Student: The target is a bacterial Lrp/AsnC family transcriptional regulator: MTTIETKILTLLQENARYSAEELAVMVGSDKNTVEATIRGLEQKGAILGYTAVLNPEIIDEDSVSALIEVKVTPQARSGFDSFADRIAAFDEVKAVYLMSGTYDLSIRLEGKTLREISTFVGEKLSSIEGVTSTATHFIMKRYKEDGVSTESANAKNRVLPISE

The starting minibinder is: GLRAESMTLEFRRLPDGGVQFTFTVRAPNEDTGERAEEVETVTLPPLSPDDPPDKRPRVYVEFHLHVEDGRLRITFDVIAFWR

This is the structural model for those sequences.
């Protein structure tokens, strides 16, 4: 990767809403060169996409997130990719990782109700042949996500929404 | 109000083809300050040969609020079935 490509990527990681004109000033280039550089980074897959980091406590108080650890039947190394691909195909899944340690895969769900997460585990995850066990850890509070701090210090944010 | 320190839902496929769900809640005991744990496990037996092979296990957790001795208490049920 070139020096200008690295600088642009670093800036976009801080703020993806910088205009090409702003980036050009910051990296000592011109708008057209920056636009072409970004397009090239997207085409070669160095930039996979853009998204917003949302605060679920403002958007939907009943939404929760979960980290799900998955154990599968013993696999040759490449066999884990098949499981990961199947799990990643579910729209509810925000992240899938191959893990070192006791569990084989780790997945993350966001913005769901407790019922939606338990349904996913029982209905979709458990239906995958070769999945032998899972452990779902409901996320009680998020302090930081993708480099962005949440500013919740309220003790209520440490409990799942429970009916009165 | 009531609060939990952690909540987990575990799924395990059993050797006989059945499935097991375990829901665990950990919370501080308000009176002692010691950590308390509530656990419920439900086991589904394996599908019979006569069952449609595409049935899938389903699980829900329901919470219940009670007032006992002037204190608010939470219990929960794990409900699981094949559908």
């Amino acid at each position: 990767m070139t020096t200008i490509e690295t600088k642009i990527l670093t800036l976009l990681q801080e703020n993806a809403r910088y205009s090409a004109e702003e980036l050009a000033v910051m990296v000592g280039s011109d708008k057209n060169t920056v636009e072409a550089t970004i397009r090239g980074l997207e085409q070669k897959g160095a930039i996979l996409g853009y998204t917003a980091v949302l605060n679920p406590e403002i958007i939907d108080e009943d939404s929760v997130s979960a980290l799900i650890e998955v154990k599968v039947t013993p696999q040759a190394r490449s066999g884990f990719d098949s499981f990961a691909d199947r799990i990643a195909a579910f729209d509810e899944v925000k992240a899938v990782y191959l893990m070192s340690g006791t569990y084989d895969l780790s997945i993350r769900l966001e913005g769901k109700t407790l019922r939606e997460i338990s349904t996913f585990v029982g209905e979709k995850l458990s239906s995958i042949e070769g999945v032998t066990s899972t452990a779902t850890h409901f996320i009680m509070k998020r302090y930081k996500e993708d480099g962005v701090s949440t500013e919740s210090a309220n003790a209520k944010n440490r409990v799942l929404p429970i009916s009165e | 109000g009531l609060r939990a320190e952690s909540m987990t839902l575990e799924f395990r496929r059993l050797p006989d083809g059945g499935v097991q769900f375990t829901f665990t809640v950990r919370a501080p005991n308000e009176d002692t300050g010691e950590r308390a744990e509530e656990v419920e496990t439900v086991t589904l037996p394996p599908l019979s040969p006569d069952d449609p092979p595409d049935k899938r296990p389903r699980v829900y957790v329901e919470f219940h609020l009670h007032v006992e001795d002037g204190r608010l208490r939470i219990t929960f049920d794990v409900i699981a079935f094949w559908r």

Tutor: Every structure and binding change here comes from a computational model, and none is measured.

Student: Before I put A4M and L9K on the order sheet, are they predicted to hurt binding?

Tutor: Yes, predicted binding suffers. Both mutations lie in the binder's first strand, but the model cannot place either version reliably on the target, so no contacts explain the loss. The starting design remains the parent sequence.

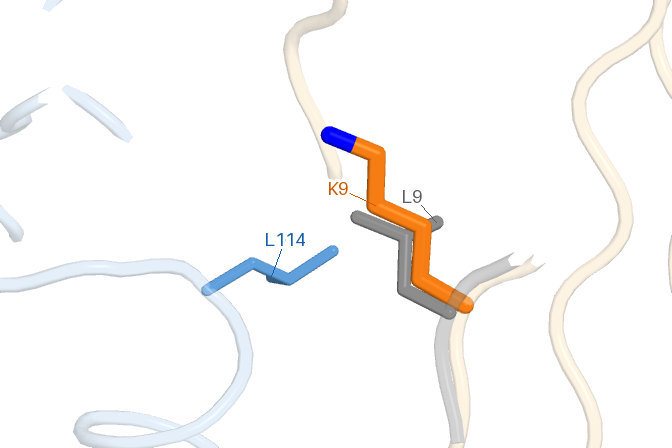
L9K near target L114, with the old binder overlaid on the new pose, the old side chain gray, the new one orange and the target's residues blue. Dashes in these pictures mark polar contacts in a single prediction; a bond that most other predictions lack is treated as absent in the text.

Student: What's the likely effect of E5Y?

Tutor: Likely no real change. With glutamate or tyrosine at this first-strand position, the binder finds no convincing placement, and the mutation is left out.

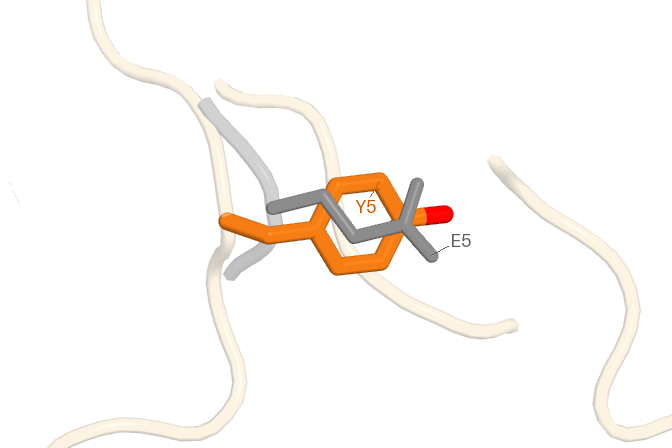
E5Y, with no target residue near enough to draw.

Student: Would R58K with V59L give me a better binder?

Tutor: No, an equivalent one is predicted, although it now has a defined pose. In the fourth strand, K58 forms a salt bridge with target E123, and L59 rests against target S118. Neither mutation is kept.

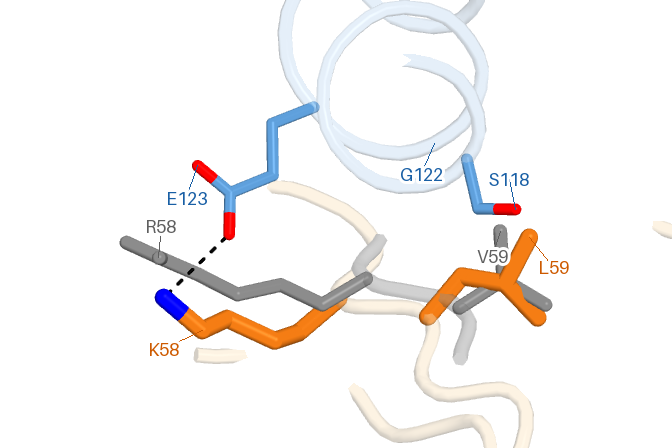
R58K and V59L beside target S118, G122 and E123.

Student: After Y60D and F63P, is binding expected to be more or less avid?

Tutor: More avid, the model suggests. Where the parent sequence has no reliable pose, this variant sets its fourth strand against a target helix. D60 lies against target R115 and hydrogen-bonds to T119, while P63 grazes target L114. An acidic side chain plausibly suits the neighborhood of an arginine, and proline restricts the backbone, but either mutation could be responsible. Both enter the parent sequence.

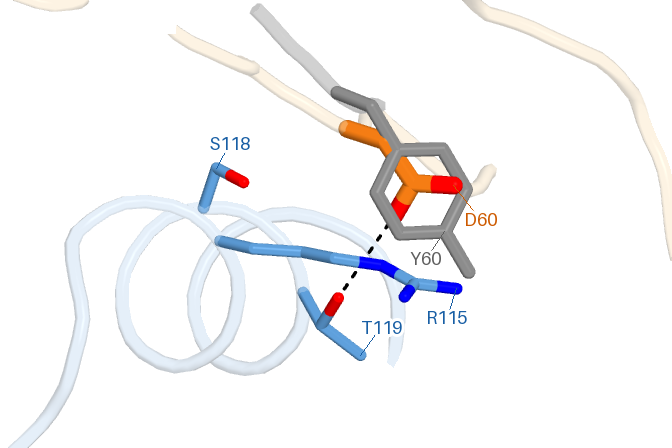
Y60D with target R115, S118 and T119.

Student: Does I74V tend to improve or spoil binding?

Tutor: It seems to do neither in the model. I74, in the fifth strand, touches target L160 and P161. The shorter valine loses those contacts, and binder R3 also leaves target N157, so they all look dispensable. The parent sequence keeps I74.

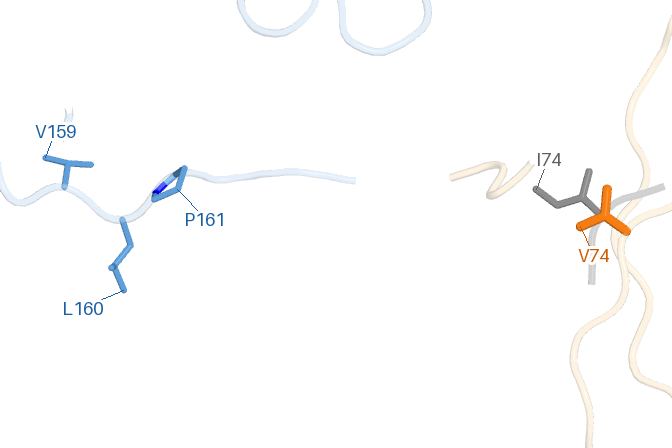
I74V with target V159, L160 and P161.

Student: Could L9S with V59N cost the binder some of its grip?

Tutor: Yes, the predicted grip loosens. In the parent sequence, L9 nestles among target S118, V121 and F138 and pairs its backbone with T136, while V59 makes backbone hydrogen bonds to target S118 and T119. The variant has no dependable pose and is set aside. Swapping two hydrophobic side chains for polar ones may remove packing that holds the strands in place.

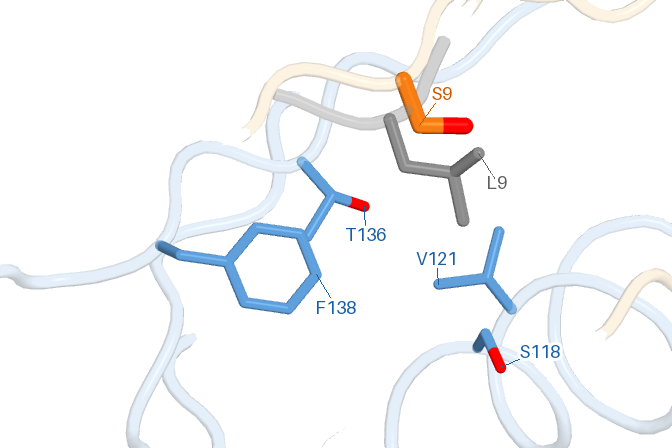
L9S, overlaid on the earlier design's pose, with target S118, V121, T136 and F138.

Student: Before I order P28I and R58F, should I expect them to hurt binding?

Tutor: No, they are actually predicted to help. Position 28, in the second strand, makes no lasting target contact either way. R58 has a salt bridge with target E123 but also sits near the positive R115, whereas F58 lies against target T119 and E123. Relief of that repulsion may contribute, though an indirect effect of I28 is possible. Both are carried forward, even though binder E62 loses its salt bridge to target R115 and binder R3 leaves target N157.

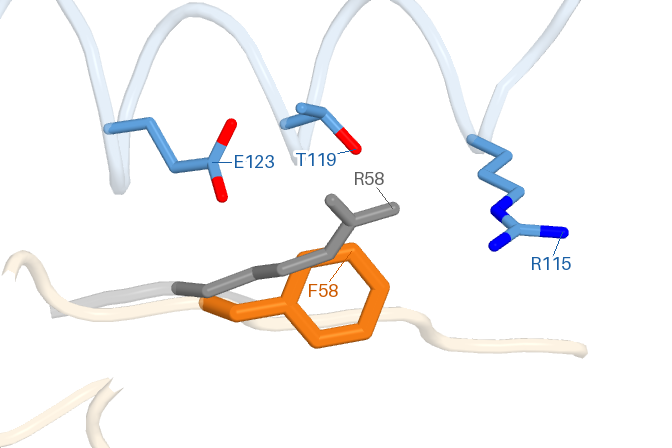
R58F with target R115, T119 and E123.

Student: What is F76L likely to do?

Tutor: It likely brings a large gain in predicted binding. Neither side chain at this fifth-strand position holds a contact with the target. Elsewhere, binder V61 gains packing against target L114, while binder T8 and L9 lose packing against target H137 and V121, respectively. Leucine may let the binder's sheet settle differently, but the contacts do not explain so large a gain. L76 joins the parent sequence.

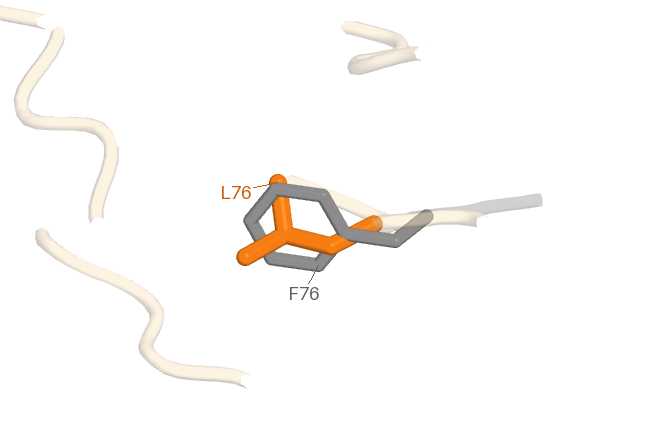
F76L, with no target residue near enough to draw.

Student: Would ordering M7H with R13M give me a better binder than I have now?

Tutor: No, a far worse one by prediction, so neither is kept. In the first strand, H7 retains methionine's backbone pairing and packing with target F138 and adds contact with M140. M13 still pairs with target T132, but it cannot make arginine's hydrogen bonds to the backbone of target S126 and V131. Binder V61 also leaves target L114. The lost arginine bonds are a plausible cause, though H7 may share the blame.

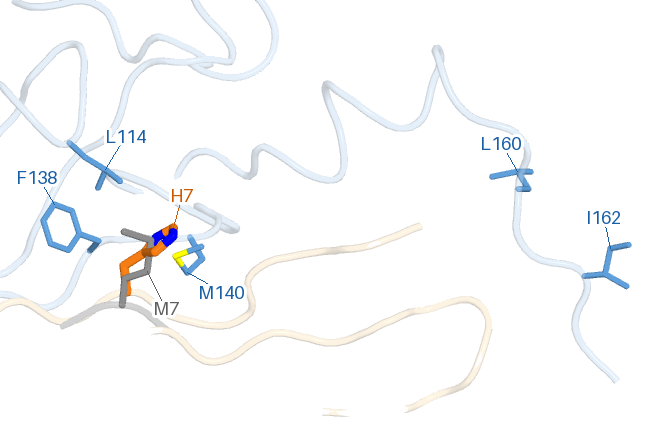
M7H with target L114, F138, M140, L160 and I162.

Student: With F58W and V59A, does the modelled binder hold on more or less avidly?

Tutor: Far less avidly, it predicts. F58 only brushes target T119 in the current parent sequence, and W58 adds packing and a hydrogen bond there. A59 keeps the backbone bond to target S118 but loses valine's packing against it. Alanine may be too small, or tryptophan too bulky, and both are dropped.

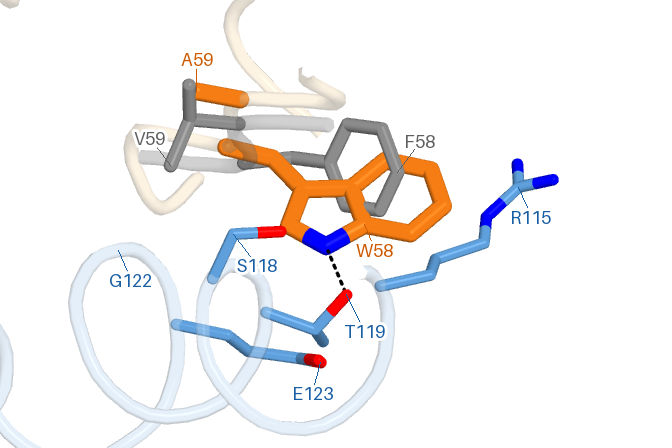
F58W and V59A with target R115, S118, T119, G122 and E123.

Student: Would D60E tend to improve binding or spoil it?

Tutor: Neither, as computed. D60 now both touches target R115 and forms a salt bridge with it, and glutamate does the same. That suggests the site tolerates either length of acidic side chain. D60 stays.

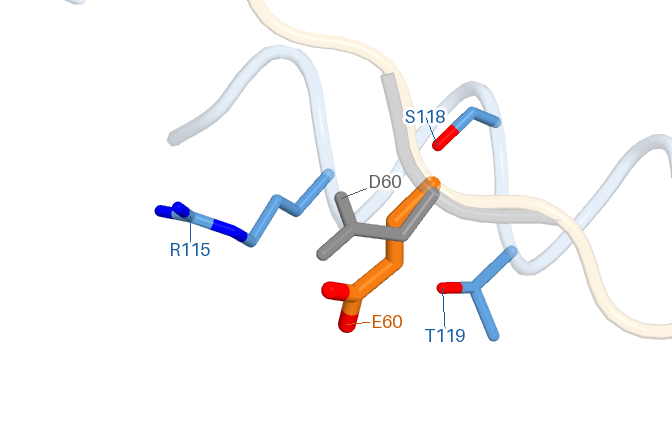
D60E with target R115, S118 and T119.

Student: Could F11R with D60I weaken the grip?

Tutor: Yes, the modelled grip loosens sharply. I60 loses the salt bridge and only skims target R115 and S118. In the first strand, R11 keeps the backbone pairing with target T134 but touches V121 and S126, where phenylalanine touches S126 and S133. Binder P57 gains contact with target S126, yet binder R13 loses its bond there, and binder R83 loses its salt bridge to target E123. These polar losses may explain the drop, and the parent sequence stands.

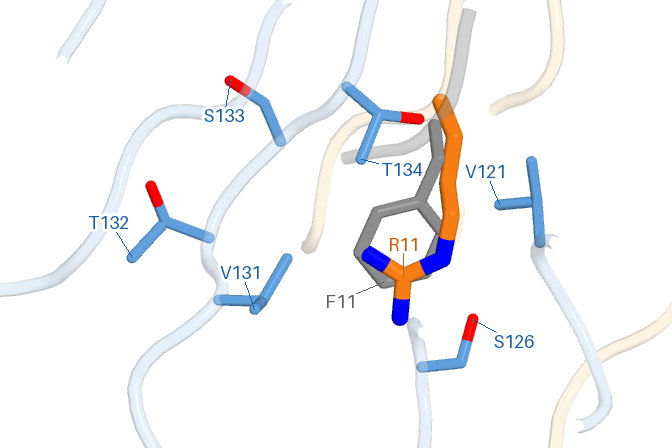
F11R with target V121, S126 and V131 through T134.

Student: Before V59Q and H64K go on the order sheet, do they hurt binding?

Tutor: Yes, binding is predicted to suffer, so they are not kept. Position 64 has no steady target contact in either form. Q59 gives up valine's hold on target S118 and just reaches T119, and the pose shifts. Binder P57 loses its backbone bond with target E123, and D60 its packing against target R115. New contacts, including a salt bridge from binder R56 to target E123, apparently fail to compensate.

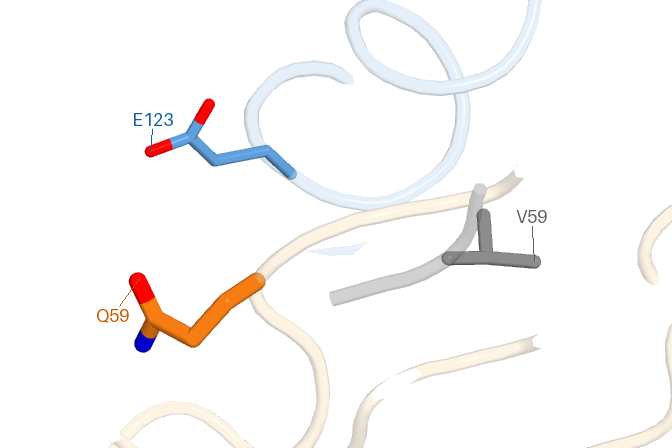
V59Q near target E123, with the old binder overlaid on the new pose.

Student: What should I expect from E5L with F11S?

Tutor: Likely no real change in predicted binding. Position 5 only grazes target M140 either way. S11 gives up the ring's packing but hydrogen-bonds to target S126 and T134 and retains the backbone pairing. On a patch rich in serine and threonine, that may be an even trade. The parent sequence is unchanged.

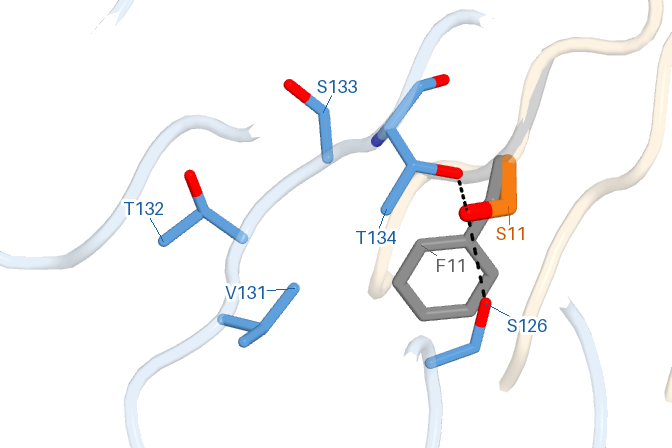
F11S with target S126 and V131 through T134.

Student: Would F11W with R83A make a better binder?

Tutor: No, the prediction is a worse one. W11 spreads further than phenylalanine, covering target S126 and V131 through T134, but binder R13 loses its packing against target T132. In the fifth strand, A83 cannot keep arginine's salt bridge with target E123. Either crowding by tryptophan or the missing charge could be responsible, and neither mutation is adopted.

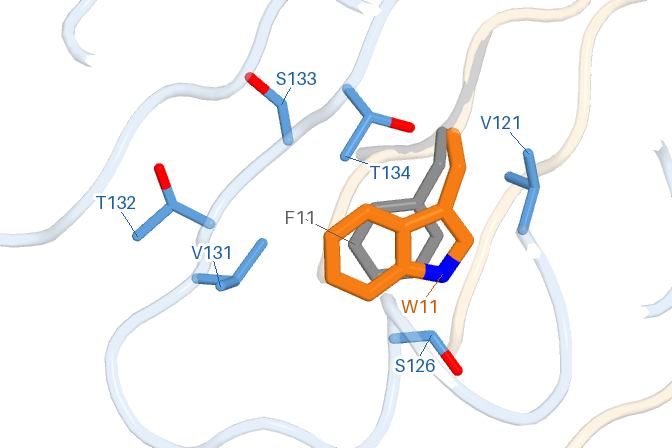
F11W with target V121, S126 and V131 through T134.

Student: After E10L and F11E, is predicted binding more or less avid?

Tutor: Less avid, according to the model. L10 touches target A135 just as glutamate does. E11 keeps the backbone pairing, touches target V121 and hydrogen-bonds to S126, while binder F21 loses contact with target G122. Since serine appears tolerated at position 11, the cost may come from partly burying a charge, though E10L could contribute. Both are left out.

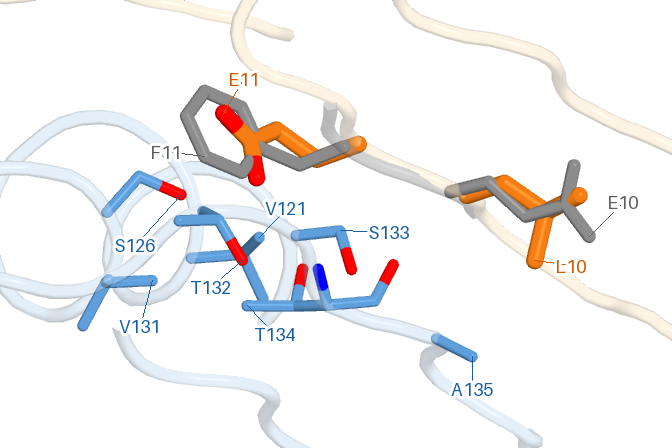
F11E and E10L with target V121, S126 and V131 through A135.

Student: Could R3Q with T8Y cost some grip?

Tutor: Yes, the computed grip loosens. In the first strand, Q3 brushes target R158 where arginine has no lasting contact. Y8 leans on target H137, whereas threonine lightly touches T136 through F138. These contacts do not explain the loss, and the variant is set aside.

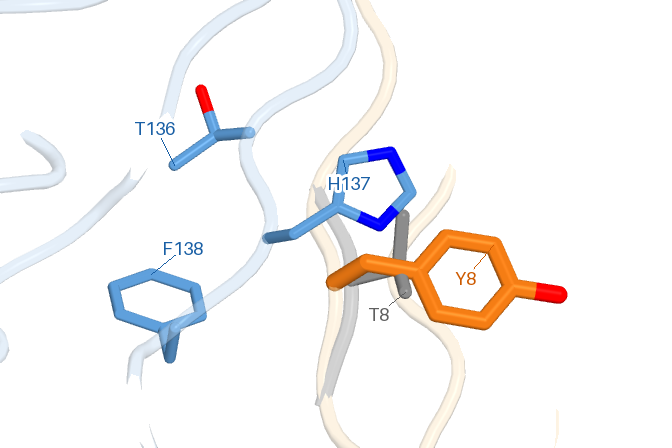
T8Y with target T136, H137 and F138.

Student: Which design comes out best overall?

Tutor: The one carrying P28I, R58F, Y60D, F63P and F76L, which has a confidently modelled interface and is predicted to bind far better than the start: GLRAESMTLEFRRLPDGGVQFTFTVRAINEDTGERAEEVETVTLPPLSPDDPPDKRPFVDVEPHLHVEDGRLRITLDVIAFWR

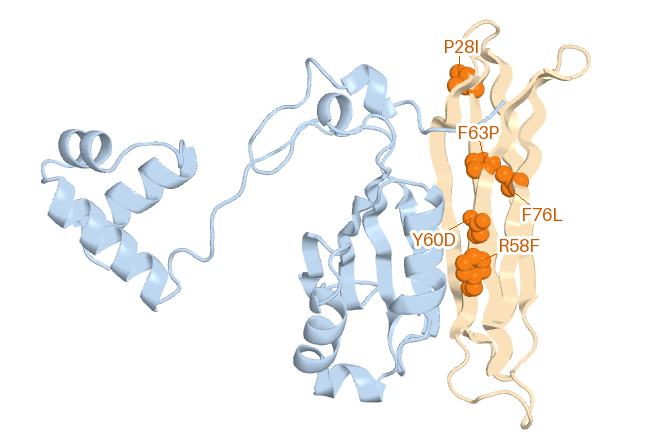
The whole final complex, with the target pale blue, the binder pale orange and side chains that differ from the start as orange spheres.

Student: What does this target want from a binder?

Tutor: The predictions favor a first strand that pairs with the target's strand, joining the backbones of binder positions 7, 9, 11 and 13 to target F138, T136, T134 and T132. They favor hydrophobic leucine at 9, phenylalanine or a small hydrogen-bonding serine at 11, and arginine at 13 to reach the target's backbone.

Along the target's helical surface, they favor valine at binder position 59 against S118, an acid at 60 for R115, nonpolar V61 and P63 against L114, and arginine at 83 for E123. Uncharged phenylalanine at 58 is favored together with I28, and leucine at 76 helps greatly without a steady target contact.

They disfavor variants with lysine or serine at 9, a charge or tryptophan at 11, or alanine or an amide at 59, and those that remove R13, R83 or the acid at 60. Those warnings rest on paired mutations, so the blame on any single position remains an inference.